# Mutations at a nanobody interface with a Tumebacillus phosphohexomutase domain

A tryptophan on a β-strand was the most distinctive residue of the site, offering a broad aromatic surface among aliphatic side chains and close to a helical glutamate. It belonged to the target, an alpha-D-phosphohexomutase alpha/beta/alpha domain-containing protein from Tumebacillus. The binder was a nanobody of 114 residues.

Target sequence: MAVAQWGSVGLFCEEDGWYGESSREMTFVQAAVVAQAVASYMKNEIGTRNGMIVGFSGDLRGYLYAERIAEVLAGNDVIVWLCEGEVSEGQLCHAIRQEGLDGGLLVTGFGRATLQGLKFLSPENEQIIPAHIEPYVREIEAGVRGLQVKPYAQASREGALLLCAFQM

Starting nanobody: QVQLVETGGGLVQPGGSLRLSCTASGFIFSNYPMTWYRQAPGKQRELVAVISRSFSLFNYTDSVRGRFTISRDNTKNMVYLQMNSLKPEDTAVYYCNVISGNSWGQGTQVTVSS

This is the structural model for those sequences.
């Protein structure tokens, strides 16, 4: 990589998301930091009203990352739909539009990518790109803000985290 | 004021079926996900099912998956729970609610007696 965009976390910021170095998996801490930054951006710049959706494609470990991301979103008072099975980007984009969600995150690392990463999916009426979120990532890495995590059992019990499937 | 009225409960034999209905008022029904919960005596209220406002997303607790079906009619402000293959452990008071809602109806009793 010609220029390090994210020296302290170890994820590269691309136009569509955040990805680890070649042959290295994203860590749960890295995913949590991005999720916290997304939550902070949405709260401060947009307003979180309708909730977000988190899914994964490919590897079974993608679910575990999606679950951690969902716990962080719930810890920031975002209602989150967590996909119980593999989903495509197209399915998530459709749900965001159809349900009027505030956006989504897709854990990916299959197919065209050699690296595991997080793709941000914008809401229908606003284009949000990772560069908008990066300042919030830097605040977390600088120790200015911490991670807010609500454990799955608590978030699910409160209705803040909703495990879901798609209508076929 | 949010109001939720649950109906359709009753006494049924194991393996039987019931269809619960919930009429909701006091909010714009079509803007929110709807849920069914149940509470057995001495236990915490537990989520049974949820359906998104536009029917694209839904969730079921594992113990009812494949036996219960949540649905909604946004023109009538109603949410339903079709319960098939009922078991004694499904015995509980069933409640509907709007997502994150703090107001509860009286619920409807479902009793599955062997």
């Amino acid at each position: 990589m010609a220029v390090a965009q994210w020296g302290s976390v170890g994820l590269f910021c691309e136009e569509d998301g955040w990805y680890g170095e070649s042959s290295r998996e994203m860590t749960f801490v890295q995913a949590a930091v991005v999720a916290q930054a997304v939550a902070s951006y949405m709260k401060n710049e947009i307003g979180t009203r309708n909730g977000m959706i988190v899914g994964f494609s490919g590897d079974l470990r993608g679910y575990l990352y999606a679950e951690r991301i969902a716990e962080v979103l719930a810890g920031n008072d975002v209602i989150v739909w967590l996909c119980e099975g593999e989903v495509s980007e197209g399915q998530l984009c459709h749900a965001i539009r159809q349900e009027g969600l505030d956006g989504g995150l897709l854990v990916t690392g299959f197919g065209r990518a050699t690296l595991q990463g997080l793709k941000f999916l914008s809401p229908e009426n606003e284009q949000i790109i990772p560069a908008h979120i990066e300042p919030y990532v830097r605040e977390i890495e600088a120790g200015v803000r911490g991670l807010q995590v609500k454990p799955y059992a608590q978030a699910s019990r409160e209705g803040a985290l909703l495990l879901c499937a798609f209508q076929m | 004021q949010v109001q939720l009225v649950e109906t359709g409960g009753g006494l049924v034999q194991p393996g039987g079926s019931l269809r619960l209905s919930c009429t909701a008022s006091g909010f714009i029904f079509s803007n929110y996900p709807m849920t069914w919960y149940r509470q057995a005596p001495g236990k915490q209220r537990e989520l049974v099912a949820v359906i998104s406002r536009s029917f694209s997303l839904f969730n079921y607790t594992d113990s009812v998956r494949g036996r219960f079906t949540i649905s909604r009619d946004n023109t009538k402000n109603m949410v339903y729970l079709q319960m098939n293959s009922l078991k004694p452990e499904d015995t509980a008071v069933y409640y509907c609610n709007v997502i994150s809602g703090n107001s509860w109806g009286q619920g409807t009793q479902v009793t599955v007696s062997s």

Residues are numbered sequentially along each chain, not by an antibody scheme. Nothing was measured: the structures were predictions, and every effect on binding was judged computationally from the modelled interface.

At the start, the nanobody's Pro33 in CDR1 and Val50, Ser52 and Leu57 in CDR2 surrounded that tryptophan, Trp81, while the CDR2 turn hydrogen-bonded to target Glu99. Each mutant was made from, and compared with, the best design so far, termed the incumbent.

## S100R

Ser100 in CDR3 only grazed target Ile79 and Gly159. Arginine improved predicted binding and was carried forward. It packed against Ile79, and this added contact probably outweighed its proximity to the like charge of target Lys150.

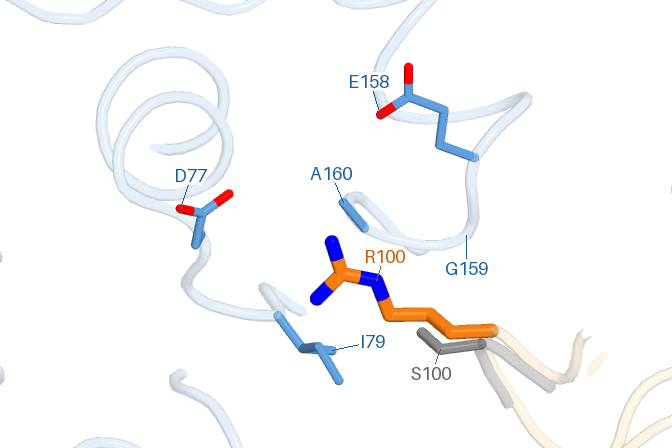
S100R, with the old side chain in gray, the new one in orange, and target residues including Ile79, Glu158 and Gly159 in blue. Here and below, any dashes link polar atoms that lie close in one sampled model; the description keeps to bonds found in a majority of the models.

## R53T

Arg53 in CDR2 lay against target Glu99 and hydrogen-bonded to it through its own backbone. With threonine, computed binding went down, and the incumbent stood. Thr53 kept the backbone bond and added a side-chain bond to Glu99 but lost the packing, suggesting that a short polar group could not replace arginine's reach.

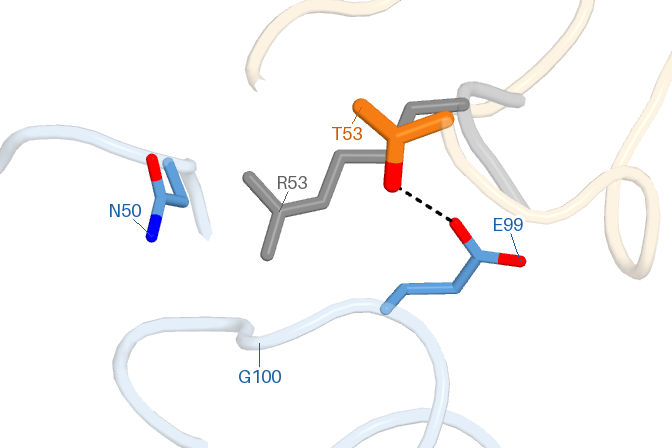
R53T beside target Asn50, Glu99 and Gly100.

## V50A + S56A

Val50 touched target Trp81 and Leu162, while Ser56 hydrogen-bonded to target Glu99 and Gln167. Predicted binding was essentially unchanged by the two alanines, which were not retained. Ala50 lost Trp81 and Ala56 lost the hydroxyl bond to Glu99, although its backbone bonds survived. Neither lost contact seemed indispensable.

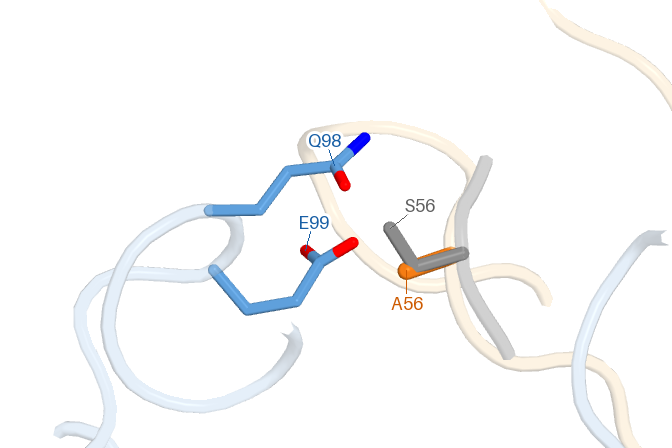
S56A with target Gln98 and Glu99.

## F55S + I99L

Phe55 made only glancing contact with target Glu99 and Gln167, and the nanobody's Ile99 rested on target Gly159 and Leu162. Computed binding went up, making this mutant the incumbent. Ser55 gained a backbone hydrogen bond to Glu99, and Leu99 stayed on Leu162. Removing an underused aromatic ring may have helped the turn settle, but neither mutation was tested alone.

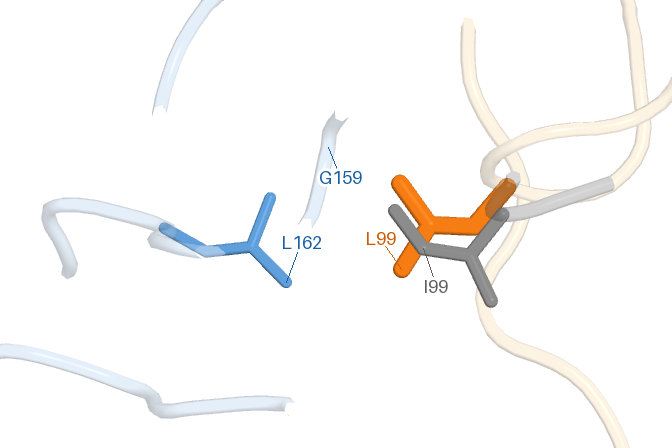
I99L with target Gly159 and Leu162.

## S54Q + F58K

Ser54 hydrogen-bonded to target Glu99 and the backbone of Gln98. Phe58 paired with the backbone of target Ala165 and touched Phe166 and Gln167. Predicted binding was greatly improved, and both mutations were kept.

Gln54 packed against Gln98 and Glu99 while retaining its backbone bond, whereas Lys58 held only Gln167. A closer fit to the target helix may have contributed, but the contacts did not explain so large a gain or apportion it between the mutations.

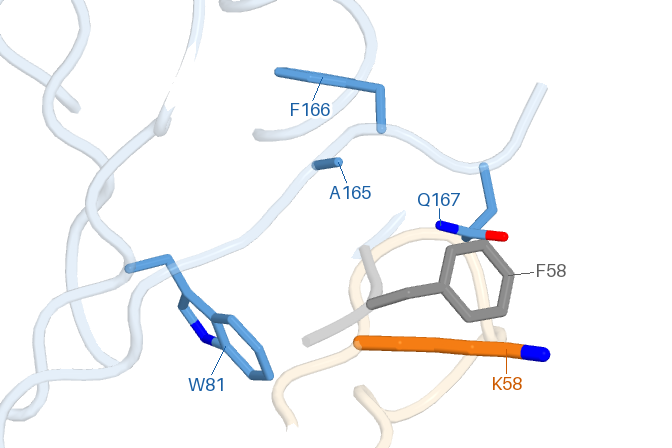
F58K with target Trp81, Ala165, Phe166 and Gln167.

## S56D + R100E

Ser56 engaged target Glu99 through both hydroxyl and backbone, and Arg100 now hydrogen-bonded to the backbone of target Glu158. Computed binding fell steeply, and the pair was discarded. The nanobody adopted a different pose, with Asp56 near target Glu67 and Tyr152, and Glu100 against target Thr27, Phe28 and Tyr65. Repulsion from Glu99 or Glu158 plausibly disfavored the original site, though either mutation could have been responsible.

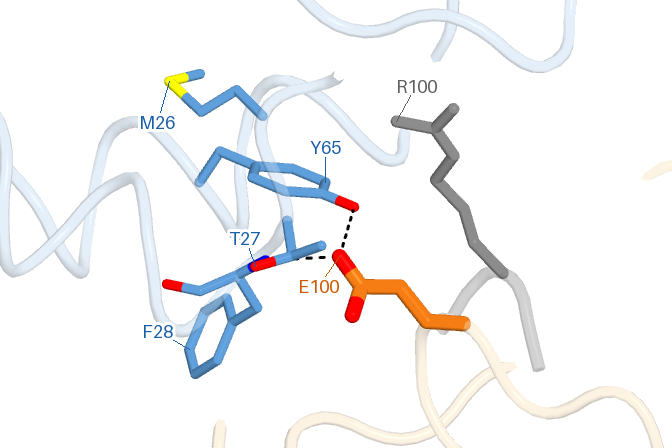
R100E with target Met26, Thr27, Phe28 and Tyr65, the old binder laid onto the new pose.

## L57T

Leu57 sat among target Ile53, Trp81 and Phe166. Threonine greatly reduced predicted binding, so leucine stayed. The mutant could not be placed reliably on the target. A shorter, more polar side chain presumably left this hydrophobic cluster poorly filled.

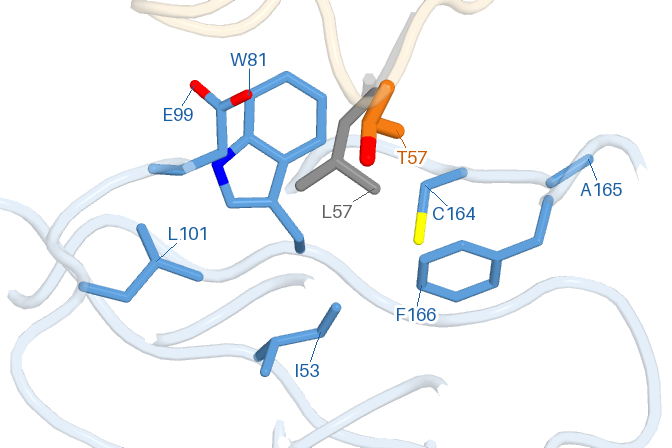
L57T among target Ile53, Trp81, Cys164 and Phe166.

## R53H

In this incumbent, Arg53 hydrogen-bonded to target Glu99 through its backbone and reached that residue's main chain with its side chain. Computed binding dropped sharply with histidine, which was rejected. His53 kept the first bond and touched target Asn50 but lost the second, probably because the ring lacked arginine's length and flexibility.

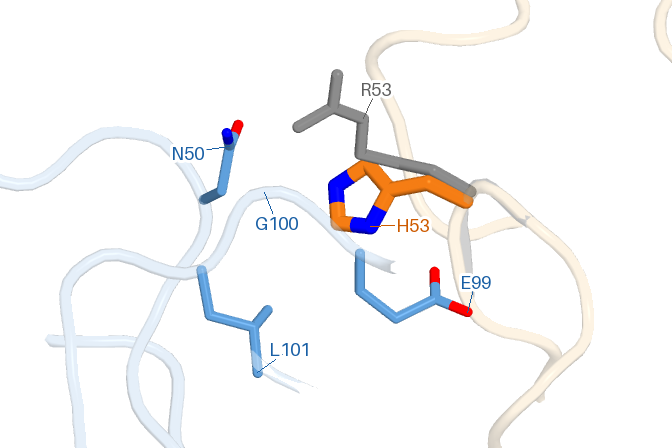
R53H near target Asn50, Glu99, Gly100 and Leu101.

## R100H

Arg100 donated a hydrogen bond to the backbone of target Glu158. Histidine left predicted binding about the same, and arginine remained. His100 lay on target Ile79 and bonded to the backbones of Glu158 and Gly159, so a different side chain able to pack and donate hydrogen bonds apparently served equally well.

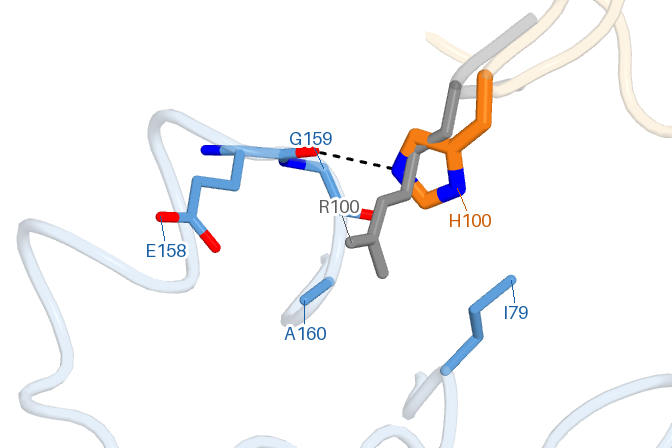
R100H with target Ile79, Glu158, Gly159 and Ala160.

## R53Y + S55R

Arg53 made its hydrogen bonds to target Glu99, while Ser55 only brushed Glu99 and Gln167 in this comparison. Predicted binding was much reduced, and the incumbent was retained. Tyr53 touched target Asn50 and Trp81 and bonded to the backbone of Asn50 instead of that of Glu99. Arg55 hardly reached the target. Losing Arg53 was a likely cause, given the earlier single mutants, although Arg55 could have contributed.

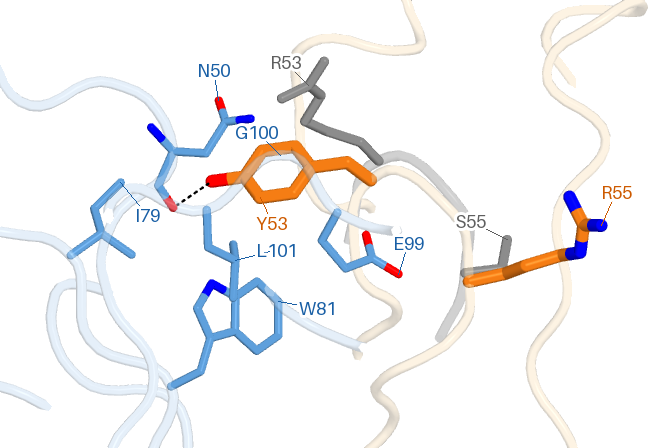
R53Y + S55R with target Asn50, Ile79, Trp81 and Glu99.

## L57Y + L99Y

Leu57 contacted target Ile53, Trp81 and Phe166, and Leu99 now lay against target Ile79 and Gly159. With two tyrosines, computed binding went far down, and both leucines were kept. No dependable pose emerged. The larger, hydroxyl-bearing rings may have fitted these nonpolar surfaces poorly, but their effects could not be separated.

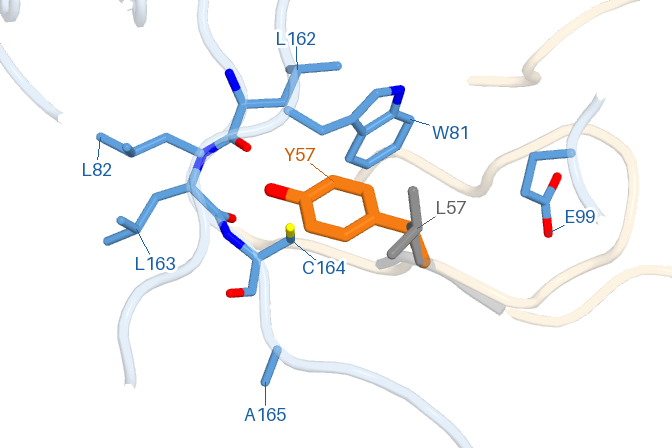
L57Y with target Trp81, Leu162 and Cys164, the mutant laid onto the earlier design's pose.

## P33F

Pro33 had no consistent target contact in the incumbent. Phenylalanine raised computed binding and was adopted. Its ring packed against target Ile79 and Trp81, and the nanobody's Arg53 gained a hydrogen bond to the backbone of target Asn50. Phenylalanine probably covered hydrophobic surface that proline was too small to hold steadily.

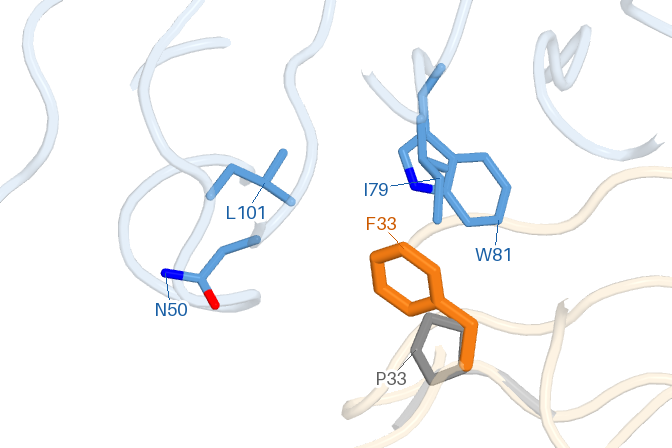
P33F with target Asn50, Ile79, Trp81 and Leu101.

## S55K + L57T

Ser55 made a backbone hydrogen bond to target Glu99, and Leu57 still occupied the cluster around target Trp81. Predicted binding was severely reduced, and neither mutation was kept. The complex had no reliable arrangement. Because L57T alone had behaved similarly, it could account for the result, leaving the effect of Lys55 unknown.

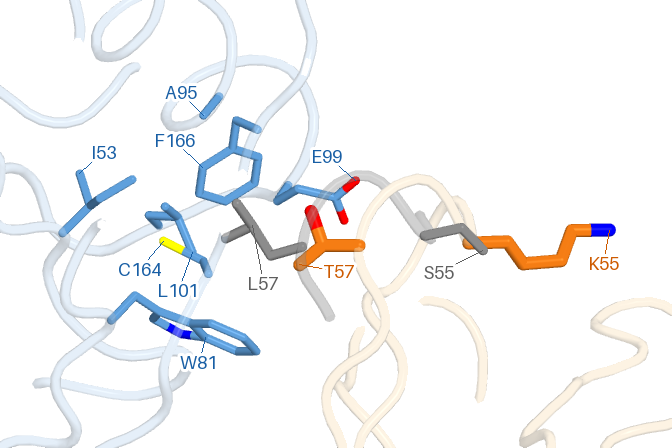
S55K + L57T with target Ile53, Trp81, Glu99 and Phe166.

## S56Q

Ser56 bonded to target Glu99 through its side chain and backbone. Glutamine sent computed binding sharply down and was set aside. Gln56 kept both bonds and even added packing on Glu99, so its own contacts did not explain the loss. Subtle displacement may have mattered: Phe33 exchanged target Ile79 for other contacts, Ser52 left target Trp81, and Arg53 traded its bond to target Asn50 for one to Gln98.

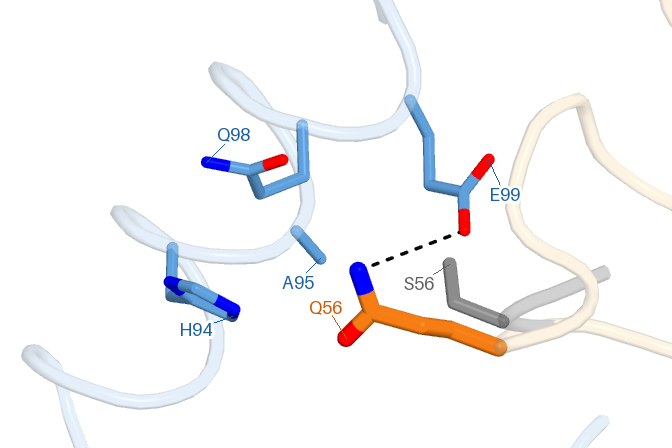
S56Q beside target His94, Ala95, Gln98 and Glu99.

## S52Y

Ser52 touched both target Trp81 and Glu99 and hydrogen-bonded to the latter. A large reduction in predicted binding followed the change to tyrosine, and serine stayed. The mutant's position on the target was uncertain. Most likely, a space suited to a small hydroxyl could not accommodate an aromatic ring.

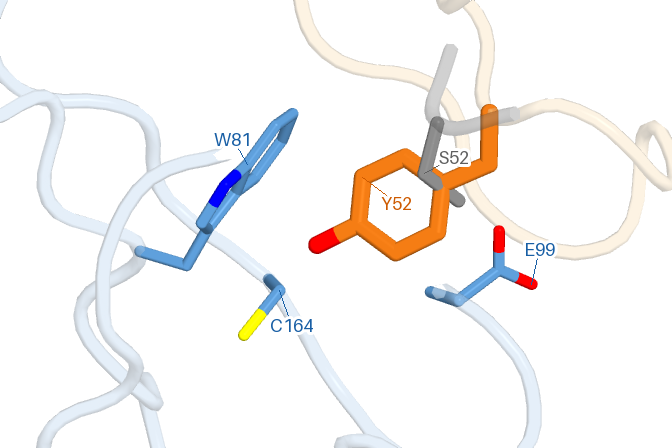
S52Y with target Trp81, Glu99 and Cys164.

## L57H

Leu57 nestled against target Ile53, Trp81 and Phe166. Computed binding went down heavily with histidine, leaving the incumbent in place. No trustworthy pose was obtained. Like threonine, the polar imidazole was probably a poor match for this hydrophobic cluster in both shape and chemistry.

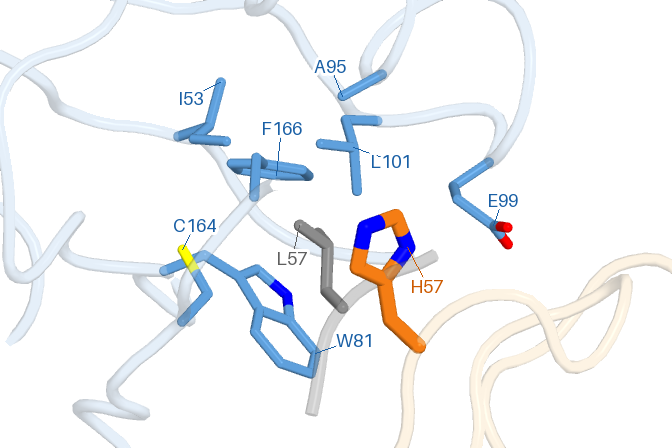
L57H among target Ile53, Trp81, Leu101 and Phe166.

## F33W

Phe33 covered target Ile79 and Trp81. Predicted binding was greatly reduced by tryptophan, which was not carried forward. No pose was firm enough to reveal new contacts, but the double ring may have exceeded the room available to phenylalanine.

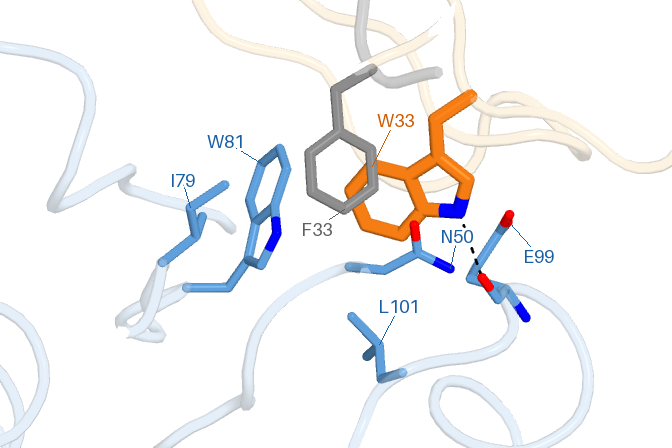
F33W with target Asn50, Ile79, Trp81 and Glu99.

## S56Y

Ser56 held its two hydrogen bonds to target Glu99. With tyrosine, predicted binding was roughly unchanged, and serine was retained. Tyr56 lost the side-chain bond but packed along target His94, Gln98 and Glu99 and paired with the backbone of Gln167, perhaps in compensation. Size alone therefore could not explain the result with glutamine.

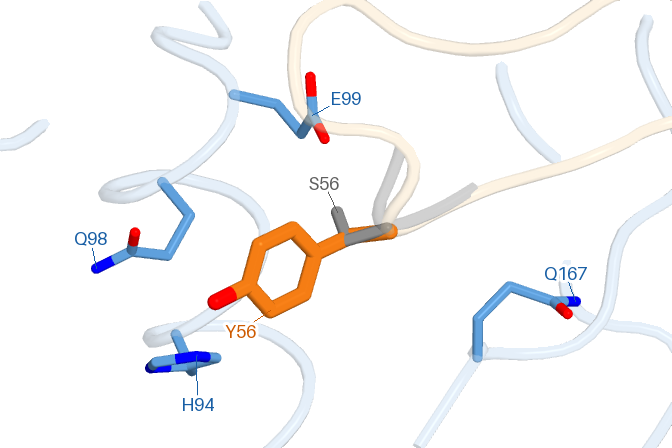
S56Y with target His94, Gln98, Glu99 and Gln167.

## The final design and the preferences of the site

The best design was the incumbent established by P33F. It carried P33F + S54Q + F55S + F58K + I99L + S100R, its interface was confidently modelled, and its predicted binding was greatly improved over the start.

Final nanobody: QVQLVETGGGLVQPGGSLRLSCTASGFIFSNYFMTWYRQAPGKQRELVAVISRQSSLKNYTDSVRGRFTISRDNTKNMVYLQMNSLKPEDTAVYYCNVLRGNSWGQGTQVTVSS

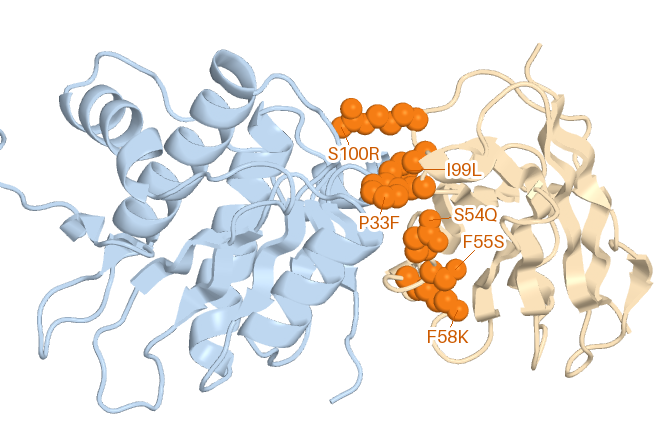
The final complex, with the target in pale blue, the nanobody in pale orange and the side chains that differ from the start as orange spheres.

The predictions favored a binder that enclosed target Trp81 with closely fitting side chains: leucine at nanobody position 57, phenylalanine at 33 and a small serine at 52. Alongside this patch, they favored a CDR2 turn that presented the backbone of residues 53 to 56 to target Glu99, with the long side chain of arginine at 53. Gln54 with Lys58, and Ser55 with Leu99, were supported only as pairs.

At the periphery, arginine or histidine at nanobody position 100 suited the surface around target Ile79. The nanobody's Asn59 bonded to the backbone of target Leu163, and its Arg65 formed a salt bridge with target Glu84, but neither was varied. Position 56 accepted serine, tyrosine or, alongside V50A, alanine.

The predictions argued against polar replacements for Leu57, tyrosine at 52, tryptophan at 33, glutamine at 56 and every tested replacement of Arg53. They also disfavored placing acidic residues together at 56 and 100, opposite a surface that already carried glutamates.